Interviewer: The target is a formylmethanofuran dehydrogenase subunit E domain-containing protein from Sutterellaceae, possibly just one domain of it: MTNAEEIRVTENGGKTITVITLNDCETYHGLKRCGGLALCFRMMKYALDRLVPEGEVAQRKLITLKTAFPGPGITDSAELIGRCVTRNRFMALPSEDICAPECIFGKLYFEIGYGNKVMKLTAVDGIVSPDFLAAGRKFYTGTANEKETETWIDFKGRLYDAVLSSNIENLFKIEY

The starting binder is a nanobody, numbered sequentially along its chain: EVQLVESGGGLVQAGGSLRLSCVASGITYGFLSMAWYRQPPGNERDWVATIYGKHTRYADSVKGRFTVSRDNAKNTLYLQMNSLEPEDTATYYCWDYGRVIWGQGTLVTVSS

Modelled complex:
Amino acid sequence: MTNAEEIRVTENGGKTITVITLNDCETYHGLKRCGGLALCFRMMKYALDRLVPEGEVAQRKLITLKTAFPGPGITDSAELIGRCVTRNRFMALPSEDICAPECIFGKLYFEIGYGNKVMKLTAVDGIVSPDFLAAGRKFYTGTANEKETETWIDFKGRLYDAVLSSNIENLFKIEY
Amino acid sequence: EVQLVESGGGLVQAGGSLRLSCVASGITYGFLSMAWYRQPPGNERDWVATIYGKHTRYADSVKGRFTVSRDNAKNTLYLQMNSLEPEDTATYYCWDYGRVIWGQGTLVTVSS
Repeated sequence: MTNAEEIRVTENGGKTITVITLNDCETYHGLKRCGGLALCFRMMKYALDRLVPEGEVAQRKLITLKTAFPGPGITDSAELIGRCVTRNRFMALPSEDICAPECIFGKLYFEIGYGNKVMKLTAVDGIVSPDFLAAGRKFYTGTANEKETETWIDFKGRLYDAVLSSNIENLFKIEY
Repeated sequence: EVQLVESGGGLVQAGGSLRLSCVASGITYGFLSMAWYRQPPGNERDWVATIYGKHTRYADSVKGRFTVSRDNAKNTLYLQMNSLEPEDTATYYCWDYGRVIWGQGTLVTVSS
């Protein structure tokens, strides 16, 4: 295993530092190799590295996520990293005017905030297929049979691998 | 707009049981992913249990005592709470991941 990326956060001005890895997000979520987990972790790392002032540890209370795609992997990762769900810093965006690819839980558009700074991330076209969408819906509604579940596991693992092997700037149009 | 309405809270003695329900209004294609959270008096909201697909997941403090389930035909999420302890006293909220909404909450009080 190579060195894993880490997100460092504090709730008490740096007196206590919580270190969060993608593996921690997977453990919290209860399933491994989920594309949404990898996506949220890597977007958060990318954003916080650029939005948090140099030499500072990210203050957890300043982290926000607004999105048109609140899938459970996105949500659980944001909760673990920033306590965004339990502290009301996770917000849904209305999707009607958002130009981004459609997926299982909405449009793949994200706004990661740190205090008054915001990074906007819009997924590139073609990041997921219609077959990906269909398989995921069967899984999340609990109607997938064994073969359909295996199909979904393969799709989410391929997305997971693509997210980990790609530069975030190749997966998203980024504005900040 | 979709609303979540919890019910089934109340006063119960330690060791007792309650079943909470969360009914989703509106026409949706069932629950994709749902969770229960709770807020003890004077404290912050804590995660309790999650259900997505065929999978359930529980906070350590409730494992073996609580069971989350759903009935998609009724758009209803359940939390069966057994062997209740005074520290389970809280307002219980359901959470819809996909819609990013909370229910109104239902109060559970567990007396010694």

Where do they meet?

Designer: The binder's CDR1 and CDR2 face the target's His29, Leu31, Phe105, Phe139 and Tyr140. CDR3 lies against target Pro70, Pro72, Thr75, Asp76 and the strand residues Phe90 and Ala92, while the framework meets a target loop from Val85 to Arg87. All structures and binding effects here come from computation, not experiment.

Interviewer: Is R57H an improvement over the starting design?

Designer: No, it's a large predicted step backward. Arg57, in CDR2, packs against target Tyr28 and His29, hydrogen-bonds to their backbone and forms a salt bridge with target Asp76. The mutant has no reliable pose, but histidine, shorter and mostly uncharged, probably cannot span those partners.

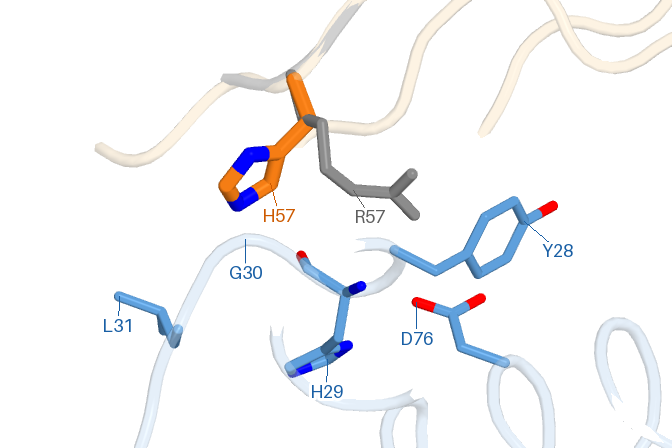
R57H overlaid on the parent's pose, with the old side chain gray, the new one orange, and target residues including Tyr28, His29 and Asp76 blue. Throughout, dashed lines are the polar contacts of just the one model drawn; only those that persist from model to model count as bonds in the text.

Interviewer: Would S33D+R99P compromise the binder's hold?

Designer: Yes, the predicted hold loosens. Ser33 in CDR1 rests against target Pro72, and Arg99 in CDR3 only grazes target Ala92. The mutant cannot be placed with confidence. Aspartate may bring charge into a nonpolar spot, or proline may distort CDR3, but their effects can't be separated.

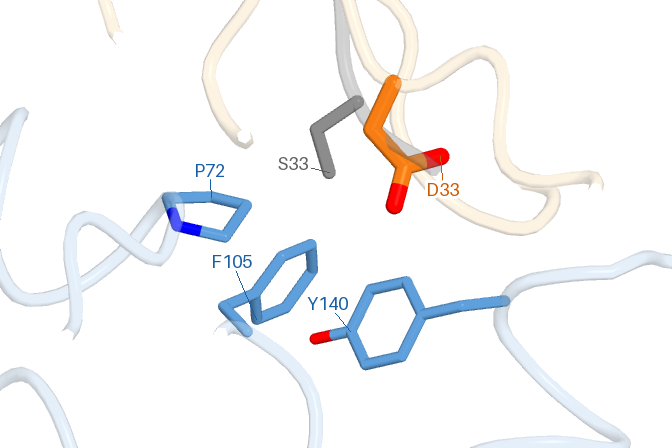
S33D with target Pro72, Phe105 and Tyr140.

Interviewer: What's the effect of V100S?

Designer: Negative, and strongly so in the prediction. Val100 of CDR3 sits on a hydrophobic patch of target Pro70, Phe90, Met91 and Ala92. No dependable pose emerges with serine, which is presumably too small and polar to cover it.

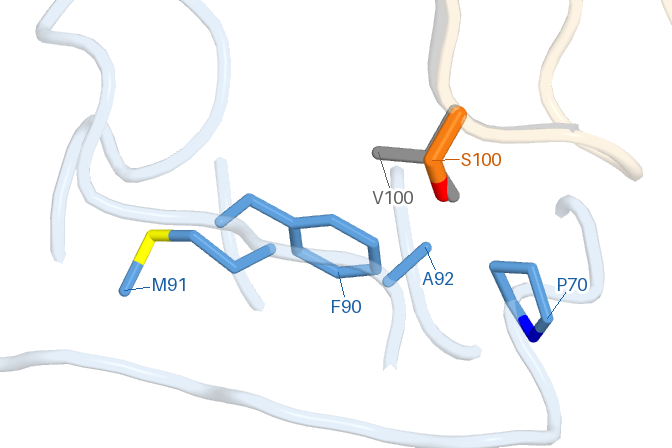
V100S overlaid on the parent's pose, with target Pro70, Phe90, Met91 and Ala92.

Interviewer: Does R57Y weaken or strengthen binding?

Designer: It weakens predicted binding sharply, and the pose is again uncertain. Tyrosine is large and can donate a hydrogen bond, but it lacks arginine's flexibility and cannot form the salt bridge with target Asp76. Bulk alone seems no substitute.

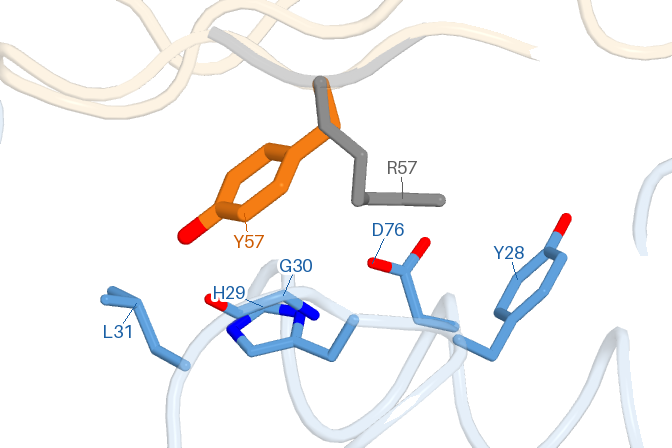
R57Y overlaid on the parent's pose, with target Tyr28, His29, Leu31 and Asp76.

Interviewer: What would you anticipate from Y52E?

Designer: A predicted improvement. Tyr52 in CDR2 packs against target His29, Leu31 and Tyr140 and hydrogen-bonds to the His29 backbone. Glutamate keeps only Tyr140 of these and adds target Pro72. Elsewhere, the binder's Ser33, Arg45 and Lys54 pick up target Phe105, Thr86 and Gly142 respectively, while Arg57 lets go of target Tyr28. Removing the ring may let the binder settle differently, though the contacts offer no clear cause. This mutant becomes the parent.

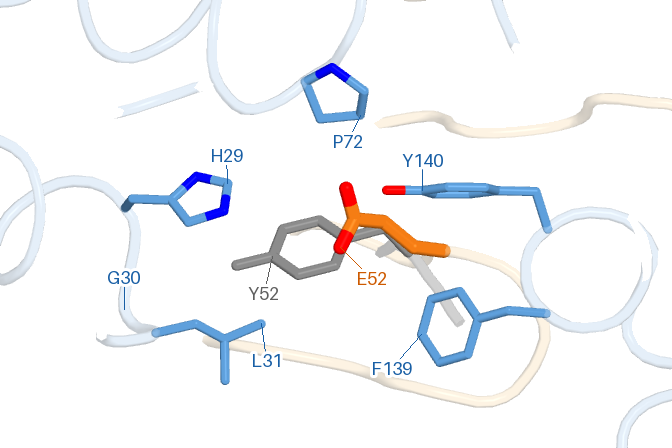
Y52E with target His29, Leu31, Pro72 and Tyr140.

Interviewer: Would G98K bind better or worse than that parent?

Designer: Much better, by prediction. Gly98 in CDR3 only brushes target Pro70 and Phe105. Lysine packs against Phe105 and hydrogen-bonds to its backbone. Its long hydrocarbon stem and polar tip seem well suited to an aromatic residue with an accessible backbone. Lys98 joins Glu52 in the parent.

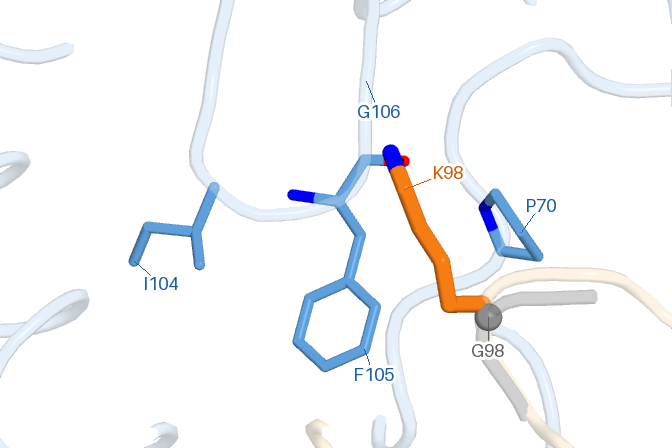
G98K with target Pro70, Ile104, Phe105 and Gly106.

Interviewer: Is Y97L an improvement?

Designer: No, the model makes it a big step backward. Tyr97 in CDR3 lies against target Pro72 and Thr75 and hydrogen-bonds to target Asp76. Leucine yields no trustworthy pose. It is still hydrophobic, but probably misses both the flat ring and the hydroxyl.

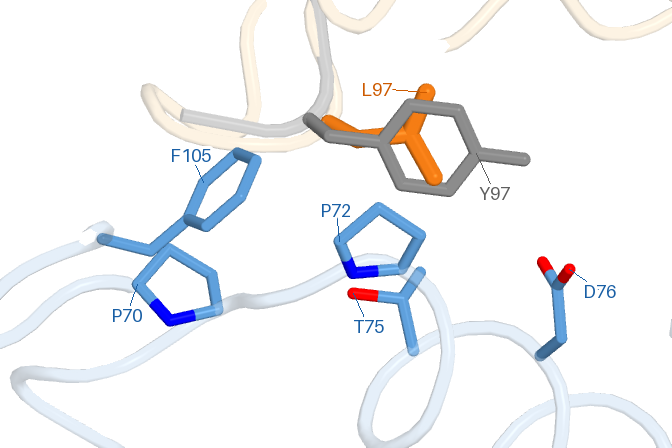
Y97L overlaid on the parent's pose, with target Pro72, Thr75 and Asp76.

Interviewer: Is L32T likely to compromise the hold?

Designer: Yes, a weaker hold is expected. Leu32 in CDR1 packs against two target aromatics, Phe105 and Tyr140, whereas threonine hardly reaches Tyr140. The binder's Lys98 also loses its backbone hydrogen bond, and Lys54 its contact with target Gly142. Leucine's nonpolar bulk may steady this whole corner.

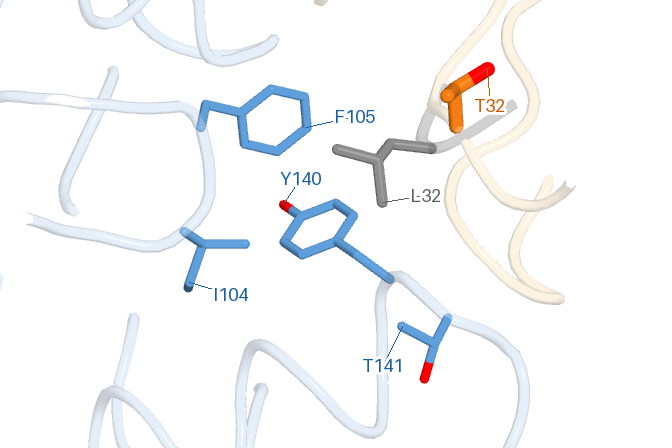
L32T with target Phe105 and Tyr140.

Interviewer: And the effect of Y97E?

Designer: Strongly negative, as modelled. Glutamate still touches target Pro72 and hydrogen-bonds to target Thr75, and the binder's Glu44 gains packing on target Arg87. But tyrosine's packing on Thr75 and its bond to target Asp76 are gone, and an acid near that aspartate is probably repelled.

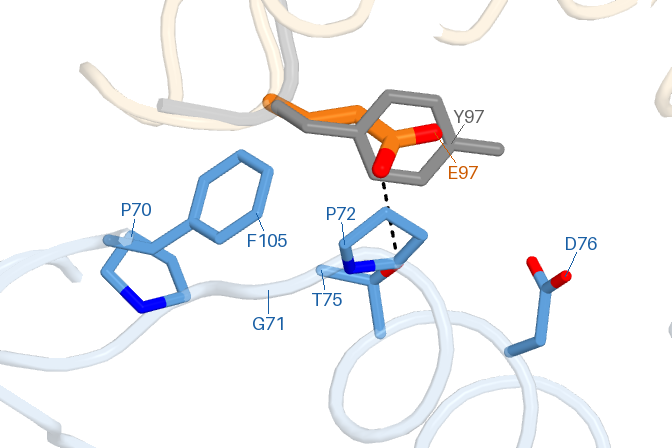
Y97E with target Pro72, Thr75 and Asp76.

Interviewer: Does the opposite charge, Y97R, weaken or strengthen binding?

Designer: It weakens it greatly in the prediction. Arginine packs against target Gly71, Pro72 and Thr75, hydrogen-bonds to Thr75 and forms a salt bridge with target Asp76, although the neighboring Lys98 loses its bond to the target backbone. Those contacts look favorable and don't account for so large a drop. Tyrosine's rigid shape may matter more than charge pairing.

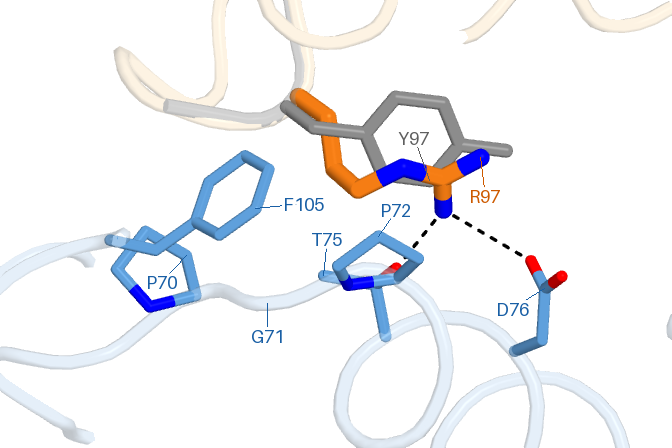
Y97R with target Gly71, Pro72, Thr75 and Asp76.

Interviewer: What would you anticipate from Y29V+R57N?

Designer: A predicted decline. The binder's position 29, in CDR1, has no stable target contact with either residue. Asn57 hydrogen-bonds to the backbone of target Tyr28 and His29 and stays against target Gly30, but gives up arginine's His29 packing and Asp76 salt bridge. Small shifts follow elsewhere, including the binder's Tyr97 packing on Asp76. The lost bridge fits the other mutants at 57, but Y29V could contribute by altering its loop.

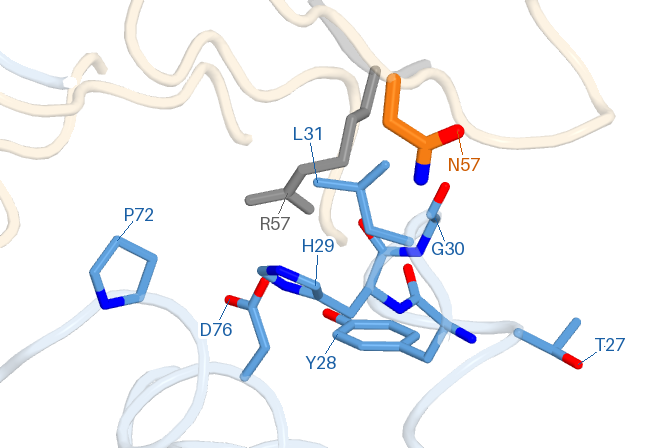
R57N with target Tyr28, His29, Gly30 and Asp76.

Interviewer: Would H55T bind better or worse than the parent?

Designer: Worse, the model says. His55 in CDR2 leans on target Phe139, which threonine scarcely touches. The shorter side chain likely leaves that ring uncovered.

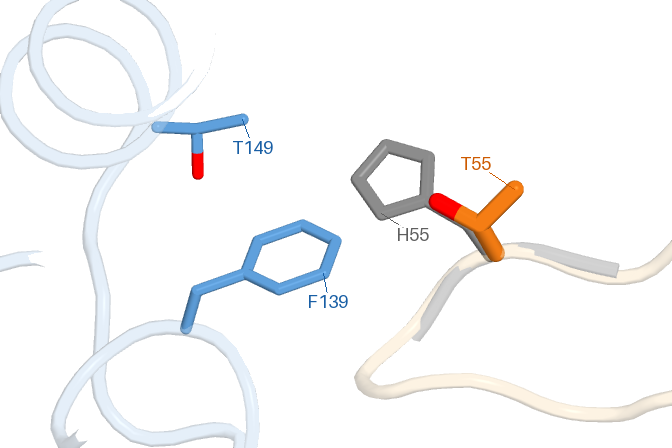
H55T with target Phe139 and Thr149.

Interviewer: Does K98I improve on the parent?

Designer: No, it's a major predicted setback. Isoleucine still packs against target Phe105, but lysine's backbone hydrogen bond is gone, and the binder's Leu32 and Ser33 both lose Phe105. New hydrogen bonds from Glu52 to target Tyr140 and from Arg57 to the target Tyr28 backbone don't compensate. A branched side chain with no polar tip may hold Phe105 away from CDR1.

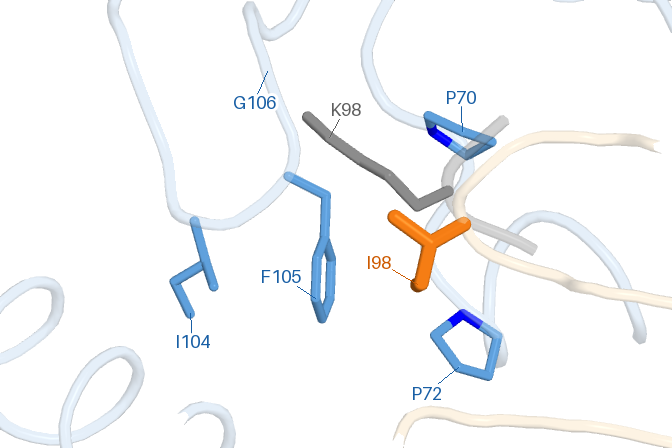
K98I with target Pro70, Ile104, Phe105 and Gly106.

Interviewer: Would Y97K compromise the hold?

Designer: Yes, severely, according to the prediction. Lysine keeps target Thr75 and forms a salt bridge with target Asp76, but loses target Pro72. The binder's Ser33, Arg45 and Lys54 also shed packing contacts. As with arginine, pairing with the aspartate doesn't appear to replace the ring.

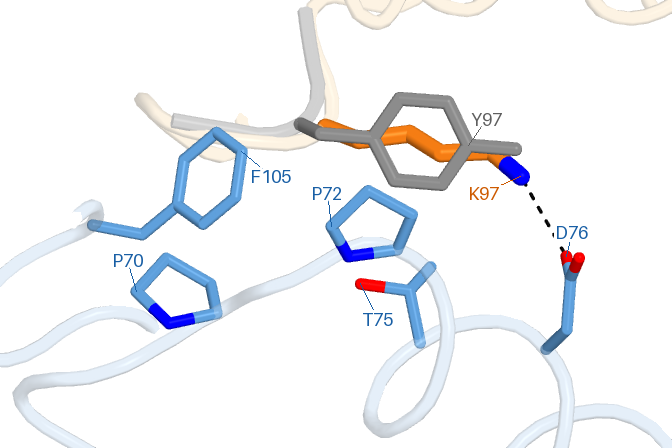
Y97K with target Pro72, Thr75 and Asp76.

Interviewer: What's the effect of S33A+H55I?

Designer: Positive, as computed. Ala33 touches target Phe105 just as serine does. Ile55 keeps histidine's contact with target Phe139 and also reaches target Ile153. The binder's Glu52 gains a hydrogen bond to target Tyr140, while Lys54 loses target Gly142. Both mutations put nonpolar side chains against nonpolar surfaces, which plausibly helps, but neither can be credited alone. Both are kept.

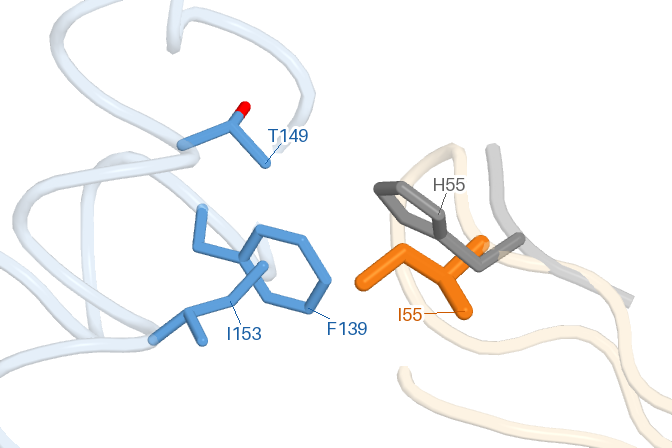
H55I with target Phe139, Thr149 and Ile153.

Interviewer: Which design is best overall?

Designer: The one carrying S33A+Y52E+H55I+G98K. It has a confidently modelled interface and is predicted to bind far better than the starting design: EVQLVESGGGLVQAGGSLRLSCVASGITYGFLAMAWYRQPPGNERDWVATIEGKITRYADSVKGRFTVSRDNAKNTLYLQMNSLEPEDTATYYCWDYKRVIWGQGTLVTVSS

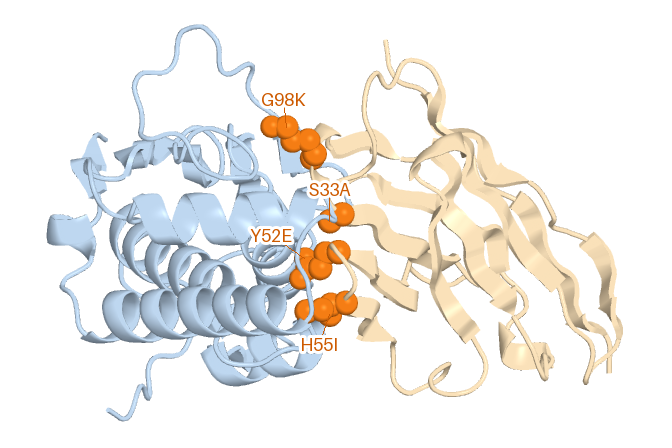
The final complex, with the target pale blue, the binder pale orange, and side chains that differ from the start as orange spheres.

Interviewer: So what does this target want from a binder?

Designer: The predictions favor arginine at binder position 57, spanning target His29 and Asp76, and tyrosine at 97, with its ring on target Pro72 and Thr75 and its hydroxyl toward Asp76. At 98 they favor lysine, which meets both the side chain and the backbone of target Phe105.

They also favor nonpolar cover: Val100 over target Pro70, Phe90 and Ala92, and Leu32 against target Phe105 and Tyr140. Ala33 and Ile55 help as a pair, and glutamate does better than tyrosine at 52. Contacts from the binder's Tyr37, Glu44, Trp95 and Trp102 to the target's Val85 to Arg87 loop persist, though no mutation tests them.

They argue against short polar residues at 32, 55 and 100, rings at 57, glycine or isoleucine at 98, and Asp33 together with Pro99. They also disfavor trading Tyr97 for an aliphatic or charged residue, even one that makes a salt bridge.